Nanobody variants against a YraN family protein from Slackia

The starting design was a 122-residue nanobody (VHH) that could not be placed with confidence anywhere on its target, a YraN family protein from Slackia. Every structure and binding outcome here came from computation, not from experiment.

Target sequence: MCNNSLFEKAVKASARFLERRGYEVAEQNWSPEGSDESVPLIAYDDDTLVFIDVKVRNGAEGFAPEAETDREAMEVLAAKYLAETDVDPDFRVRFDIISMMVIAESRALLRHHINAFSEAA

Starting nanobody: QVQLAESGGGLVQAGGSLRLSCAASGRTSSISRMGWFRQAPGKERDFVAGINVKNGRTYYADSVKGRFTITRDNYKNTLYLQMDSLKPEDTAVYYCKGLYKNDDTGLVEPVWGQGTLVTVSS

A model of the two together, with the target as the first chain:
């Protein structure tokens, strides 16, 4: 089986995790027209529209480091989403990272790094 | 500025159906998004379904897709949740939520209803 199956499962699991925390998941694997790049999850957290990268590894590899997320690419995709969709301009924008580590067939550990693109962090 | 009131909860057998209503009042033109959430005892509040009021686009949690339908009557300012093929794990207090722009602060703010209990028996 290819790694796409693991990533697809991780995106769905992350969406469920967010929903259980009161987020409204608006998009899974959203891409602008004509682009090969995608945002794994886009969700509302009350007044905040959140763009979320998802990383997944097998347990022997440990959690993916935050540095693997291409901040500039995510920011470009977010700008395209805001331009292409009818999002109320009064919503705030935030970038998060969800890292998952699969430790058994049906078990994974999850880290949710809220506001991961903040400079001081 | 905006008030929400849910109704339609109750006891229903597994496999049955129920329709929840959420009446909005006040400055309802300022509402941009609405949705349904649920909370089982001892658990966090889960997203169930949402609707973008401006364009009508709907969103569903994976656990309810194909069984639940969210709709909104713009004329009555009422949000509905049609729940079909109910399961015991759907048992929860269901809350209506709206996001609206508060003219005094200029901020988008949430508003919640009081909740309505749905119990699904086996």
């Amino acid at each position: 089986m290819c790694n796409n199956s693991l990533f697809e499962k991780a995106v769905k699991a992350s969406a469920r995790f967010l929903e259980r925390r009161g987020y409204e998941v608006a998009e899974q694997n959203w891409s602008p027209e004509g682009s090969d790049e995608s945002v794994p999850l886009i969700a509302y957290d009350d007044d905040t529209l959140v763009f979320i990268d998802v990383k997944v590894r097998n347990g022997a590899e440990g959690f993916a480091p935050e540095a693997e997320t291409d901040r500039e690419a995510m920011e470009v995709l977010a700008a395209k989403y805001l331009a292409e969709t009818d999002v109320d301009p009064d919503f705030r924008v935030r970038f998060d990272i969800i890292s998952m580590m699969v430790i058994a067939e049906s078990r994974a550990l999850l880290r949710h790094h809220i506001n991961a693109f903040s400079e001081a962090a | 500025q905006v008030q929400l009131a849910e109704s339609g909860g109750g006891l229903v057998q597994a496999g049955g159906s129920l329709r929840l209503s959420c009446a909005a009042s006040g400055r309802t033109s300022s509402i941009s998004r609405m949705g349904w959430f649920r909370q089982a005892p001892g658990k966090e509040r889960d997203f169930v379904a949402g609707i973008n009021v401006k364009n009508g686009r709907t969103y569903y949690a994976d656990s309810v897709k194909g069984r639940f339908t969210i709709t909104r009557d713009n004329y009555k300012n009422t949000l509905y949740l049609q729940m079909d093929s109910l399961k015991p794990e759907d048992t929860a207090v269901y809350y209506c939520k709206g996001l609206y722009k508060n003219d005094d602060t200029g901020l988008v703010e949430p508003v919640w209803g009081q909740g309505t209990l749905v119990t699904v028996s086996s």

Residues are numbered sequentially along each chain, not by an antibody scheme. Each variant was built on and compared with the template, meaning the best design up to that point.

The complex between the target and the R33W variant, altered in CDR1, was predicted to be less tight than the template's. A flexible, positive side chain had become a bulky aromatic one, but neither design had a reliable pose, so contacts could not explain the loss. R33 stayed.

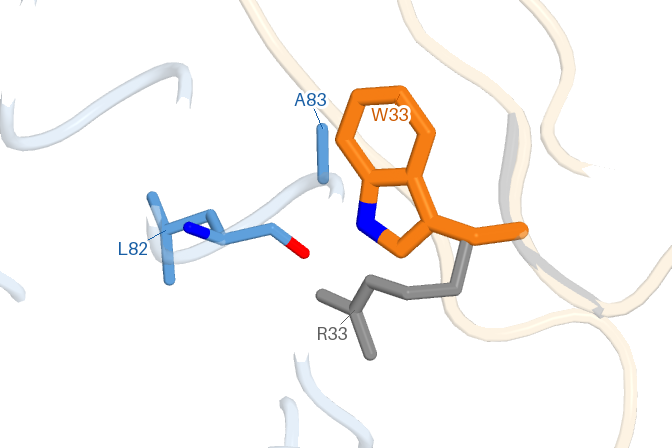
R33W near target L82 and A83, with the old binder overlaid on the new pose, the old side chain gray, the new one orange and target residues blue. Throughout, dashed lines are the polar contacts of just the one model drawn; the text follows the consensus of the predictions, so the two can differ.

The predicted binding outcome for K101H in CDR3, compared with the template, was a large gain. The nanobody now took up a well-defined position, with H101 lying against target D88 and F91 and hydrogen bonding to target D90. A compact ring that can both pack and hydrogen bond may suit this acidic and aromatic loop better than lysine does. This variant became the template.

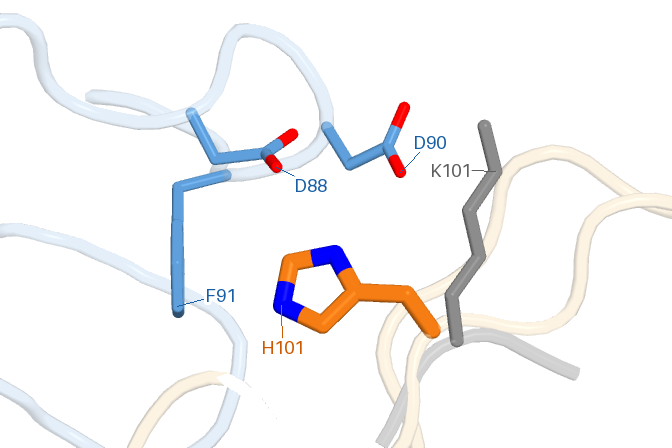
K101H with target D88, D90 and F91.

Relative to the template, Y59R/L99N made the modelled interaction much weaker. Y59 in CDR2 had rested on target A26, and L99 in CDR3 on target D46 and F91, whereas the variant could not be placed reliably. Losing nonpolar packing was a plausible cause, though neither substitution was tested alone. Both were dropped.

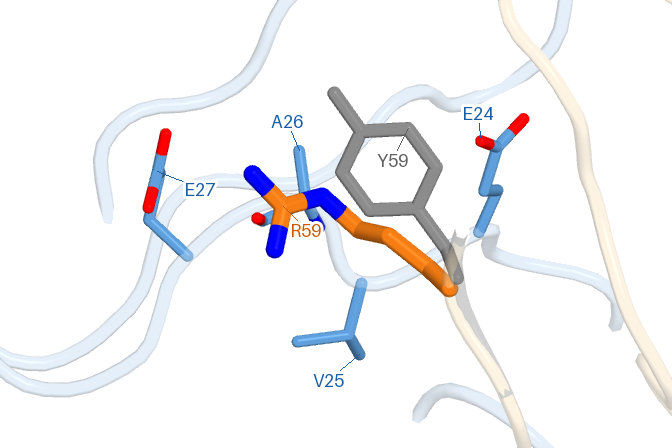
Y59R overlaid on the earlier design's pose, with target E24, V25, A26 and E27.

S32N in CDR1 amounted to a large loss for predicted binding and was not kept. The serine had only grazed target F91, yet with asparagine the pose became uncertain. So faint a contact did not explain the result.

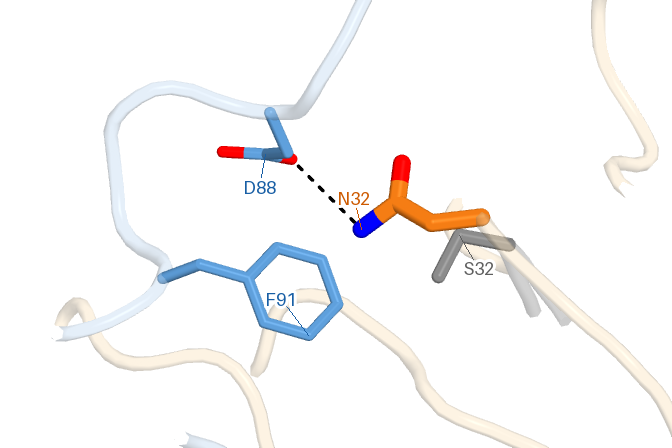
S32N with target D88 and F91.

The G50I variant, altered in CDR2, was predicted to bind far less tightly than the template. G50 had been just within reach of target E24, and the variant had no dependable pose. There may have been no room for a branched, nonpolar side chain beside that acidic strand residue. The glycine stayed.

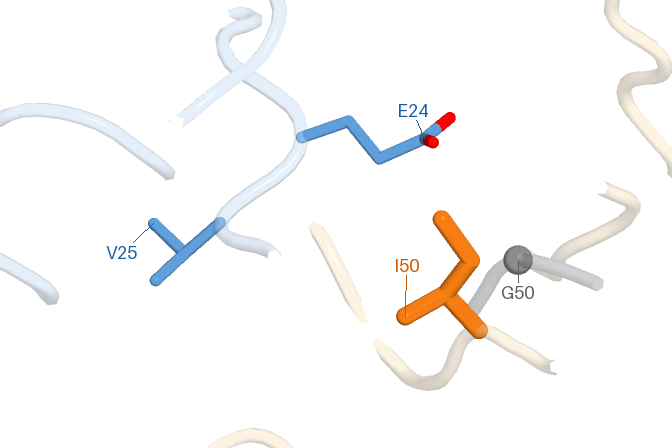
G50I with target E24 and V25.

For R33D/R57T, the computed outcome against the template was a large loss. R33 had formed a salt bridge with target E24 and leaned on target Y44. R57 in CDR2 had paired with target E27 and hydrogen bonded to the backbone of target A26. The variant lacked a credible pose, perhaps because it removed two positive charges facing acidic residues and added a repelling one. Both arginines were retained.

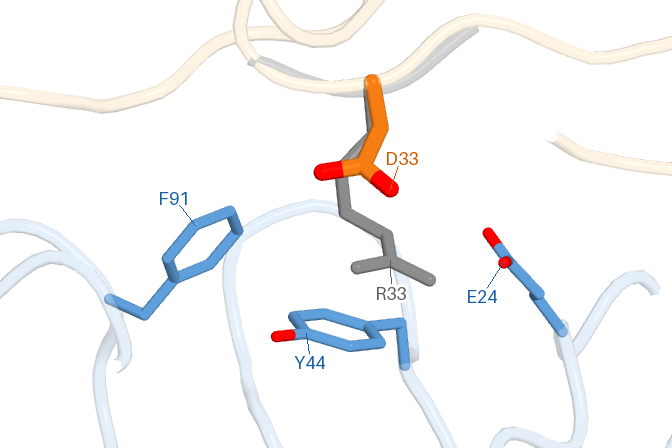
R33D overlaid on the earlier design's pose, with target E24, Y44 and F91.

Compared with the template, L107R in CDR3 made the predicted interaction stronger. The leucine had brushed target R92, while the arginine made light contact with target D47, and binder Y59 gained packing against target E24. A positive charge near the aspartate probably helped, although the direct contact was marginal. L107R joined K101H in the template.

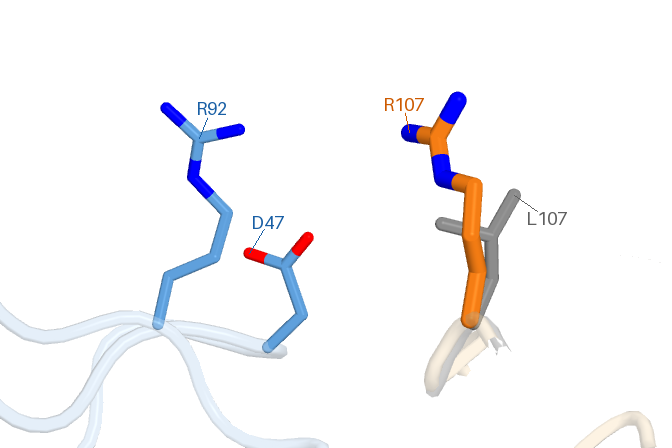
L107R with target D47 and R92.

Y59I was essentially a non-event for predicted binding. Isoleucine sat against target E24 and A26 just as tyrosine had, although the salt bridge from binder R57 to target E27 was lost. An aliphatic side chain could apparently supply the packing without the ring or hydroxyl. The template was unchanged.

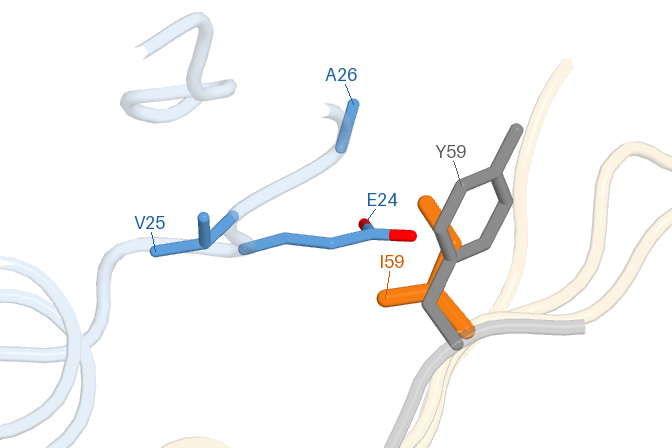
Y59I with target E24, V25 and A26.

The complex with the R57K/R107P variant was computed to be much looser than the template's. R57 had been paired with target E27 and R107 had skimmed target D47, but the variant's position was uncertain. Lysine keeps the charge with a shorter reach, while proline removes a charge and constrains the backbone. Either could have done the damage, and neither was kept.

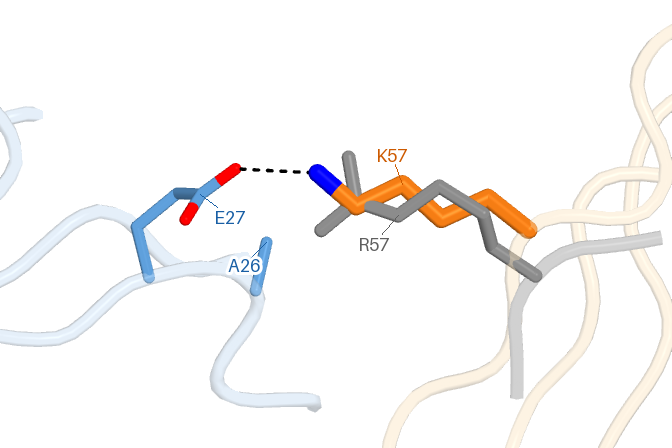
R57K with target A26 and E27.

With the template as the point of comparison, the predicted outcome for R33M was a large loss. Methionine preserved the packing against target Y44 but could not form the salt bridge with target E24, and binder H101 shifted its packing from target D88 to D90. Position 33 therefore seemed to need its positive charge, which tryptophan and aspartate had also lacked. R33 stayed.

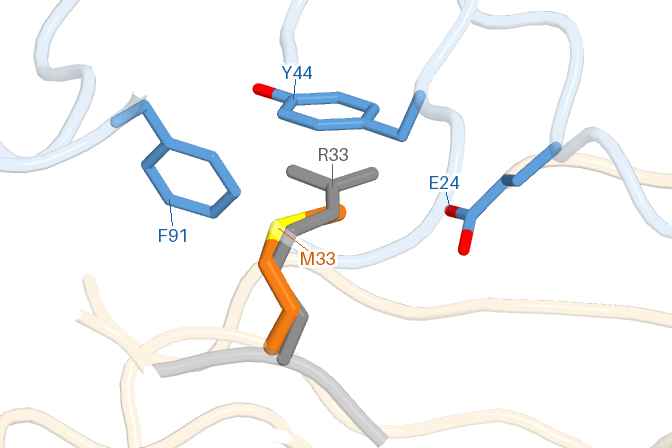
R33M with target E24, Y44 and F91.

Relative to the template, K97L/G106F in CDR3 greatly weakened the modelled interaction. K97 had formed a salt bridge with target D46, and G106 had only just met target D90. The variant could not be positioned with confidence, which might reflect the missing charge, a bulky ring in place of a flexible glycine, or both. The pair was discarded.

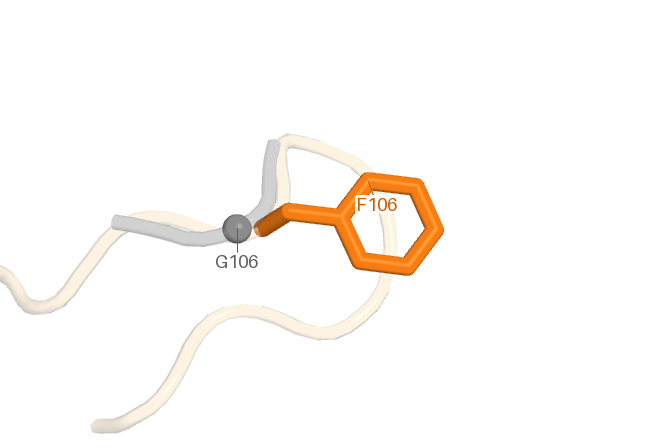
G106F overlaid on the earlier design's pose, with no target residue close enough to be drawn.

S32N, now made on the K101H/L107R template, came out as a loss for predicted binding. Where serine had scarcely reached target F91, asparagine lay against target D88 and F91 and hydrogen bonded to that aspartate. Binder H101 meanwhile moved its packing from target D88 to D90. The added contacts did not explain the loss, and S32 was retained.

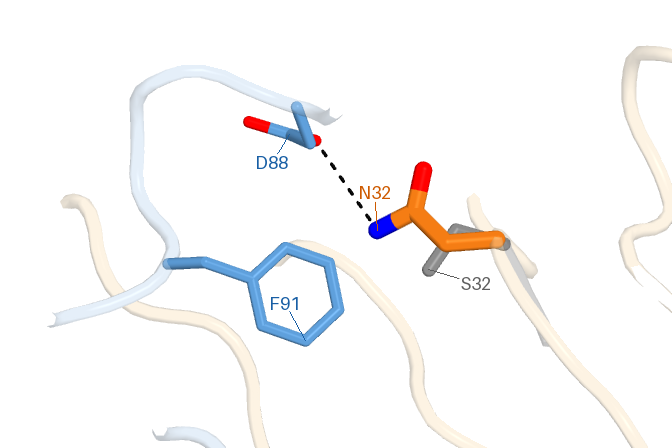
S32N with target D88 and F91.

The K97N variant was predicted to bind much less tightly than the template and was set aside. Asparagine is short and neutral, so it could not replace the lysine's salt bridge with target D46, and no reliable pose emerged. This pointed to a need for positive charge at position 97, consistent with the earlier variant containing K97L.

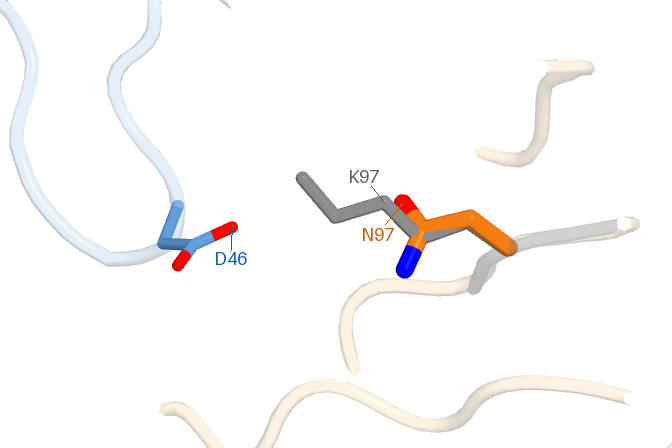
K97N overlaid on the earlier design's pose, with target D46.

The computed binding outcome for Y59I/V108H, set against the template, was a gain. Position 59 kept its contact with target A26 and exchanged target E24 for Y44. In CDR3, V108 had lain against target D47, D90 and F91. H108 gave up the contact with target D90, kept the others and added a hydrogen bond from its backbone to target D47. Binder R33 also gained packing against target F91, while binder H101 lost it against target D88. Because Y59I alone had made little difference on the same template, the gain probably came from V108H, alone or in concert with the isoleucine. Both substitutions entered the template.

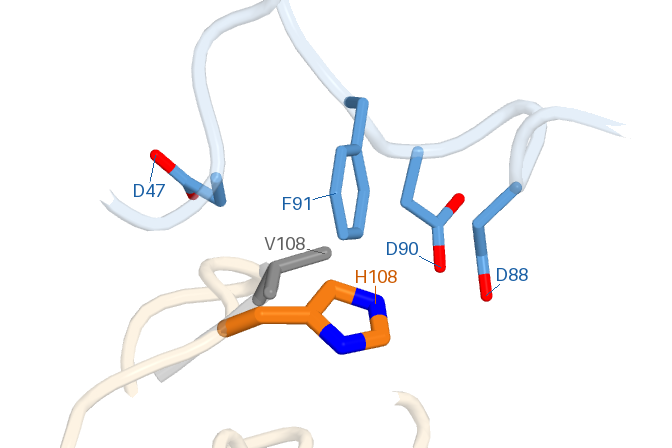
V108H with target D47, D88, D90 and F91.

Relative to this template, N55V/L99D made the predicted interaction far weaker. N55 in CDR2 had made only glancing contact with target D86, whereas L99 had nestled against target D46, D47 and F91. The variant had no trustworthy pose. An aspartate at position 99 would be expected to lose packing and repel those acidic neighbours, though its effect was not separated from that of N55V. Neither was carried forward.

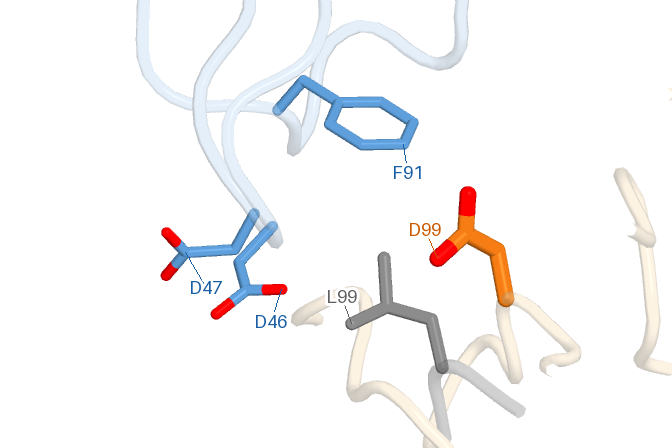
L99D with target D46, D47 and F91.

S32N, made on the template that now included I59 and H108, left predicted binding about the same and was not adopted. Serine had lightly touched target D88 and F91, and asparagine settled against the latter. Elsewhere, binder H108 lost its packing against target D47, and binder K43 came near the like charge of target R20, so the changes may have cancelled. The cost of S32N seemed to depend on the rest of the nanobody.

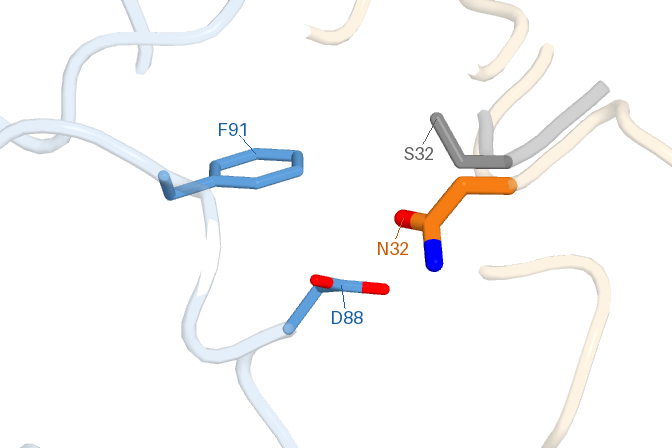
S32N with target D88 and F91.

The best design overall was Y59I/K101H/L107R/V108H. It had a confidently modelled interface and was predicted to bind far better than the starting nanobody.

Final nanobody: QVQLAESGGGLVQAGGSLRLSCAASGRTSSISRMGWFRQAPGKERDFVAGINVKNGRTIYADSVKGRFTITRDNYKNTLYLQMDSLKPEDTAVYYCKGLYHNDDTGRHEPVWGQGTLVTVSS

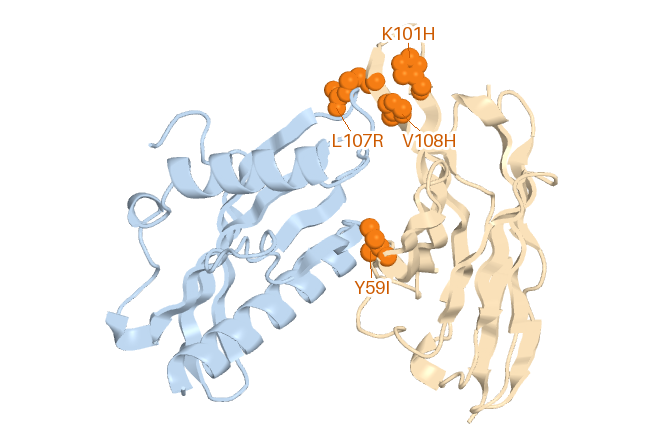
The whole final complex, with the target pale blue, the binder pale orange and side chains that differ from the start as orange spheres.

The predictions favored a binder that met this target's acidic residues with positive side chains. In the final model, binder R33, K97 and R107 formed salt bridges with target E24, D46 and D47, respectively, although R107 also lay against the like-charged target R92. Packing centred on target F91, which binder R33, L99 and H108 all contacted. Histidine was favored at binder positions 101 and 108, with H101 giving the large early gain despite not being among the main final contacts. Binder position 59 accepted tyrosine or isoleucine against target A26.

Several positions that were never varied completed the modelled interface. Binder P110 rested on target D46, and in the framework, F37 met target G22 while F47 covered target E19, Y23 and E24. The binder's own D46 hydrogen bonded to the backbone of target R20, and its D62 to target E19 and Q28.

The predictions argued against removing the positive charge at binder position 33 or 97, against a bulky side chain at 50, and against asparagine at 32, which never helped. On the weaker evidence of paired substitutions, they also favored keeping arginine at 57 and avoiding polar or acidic side chains at 99.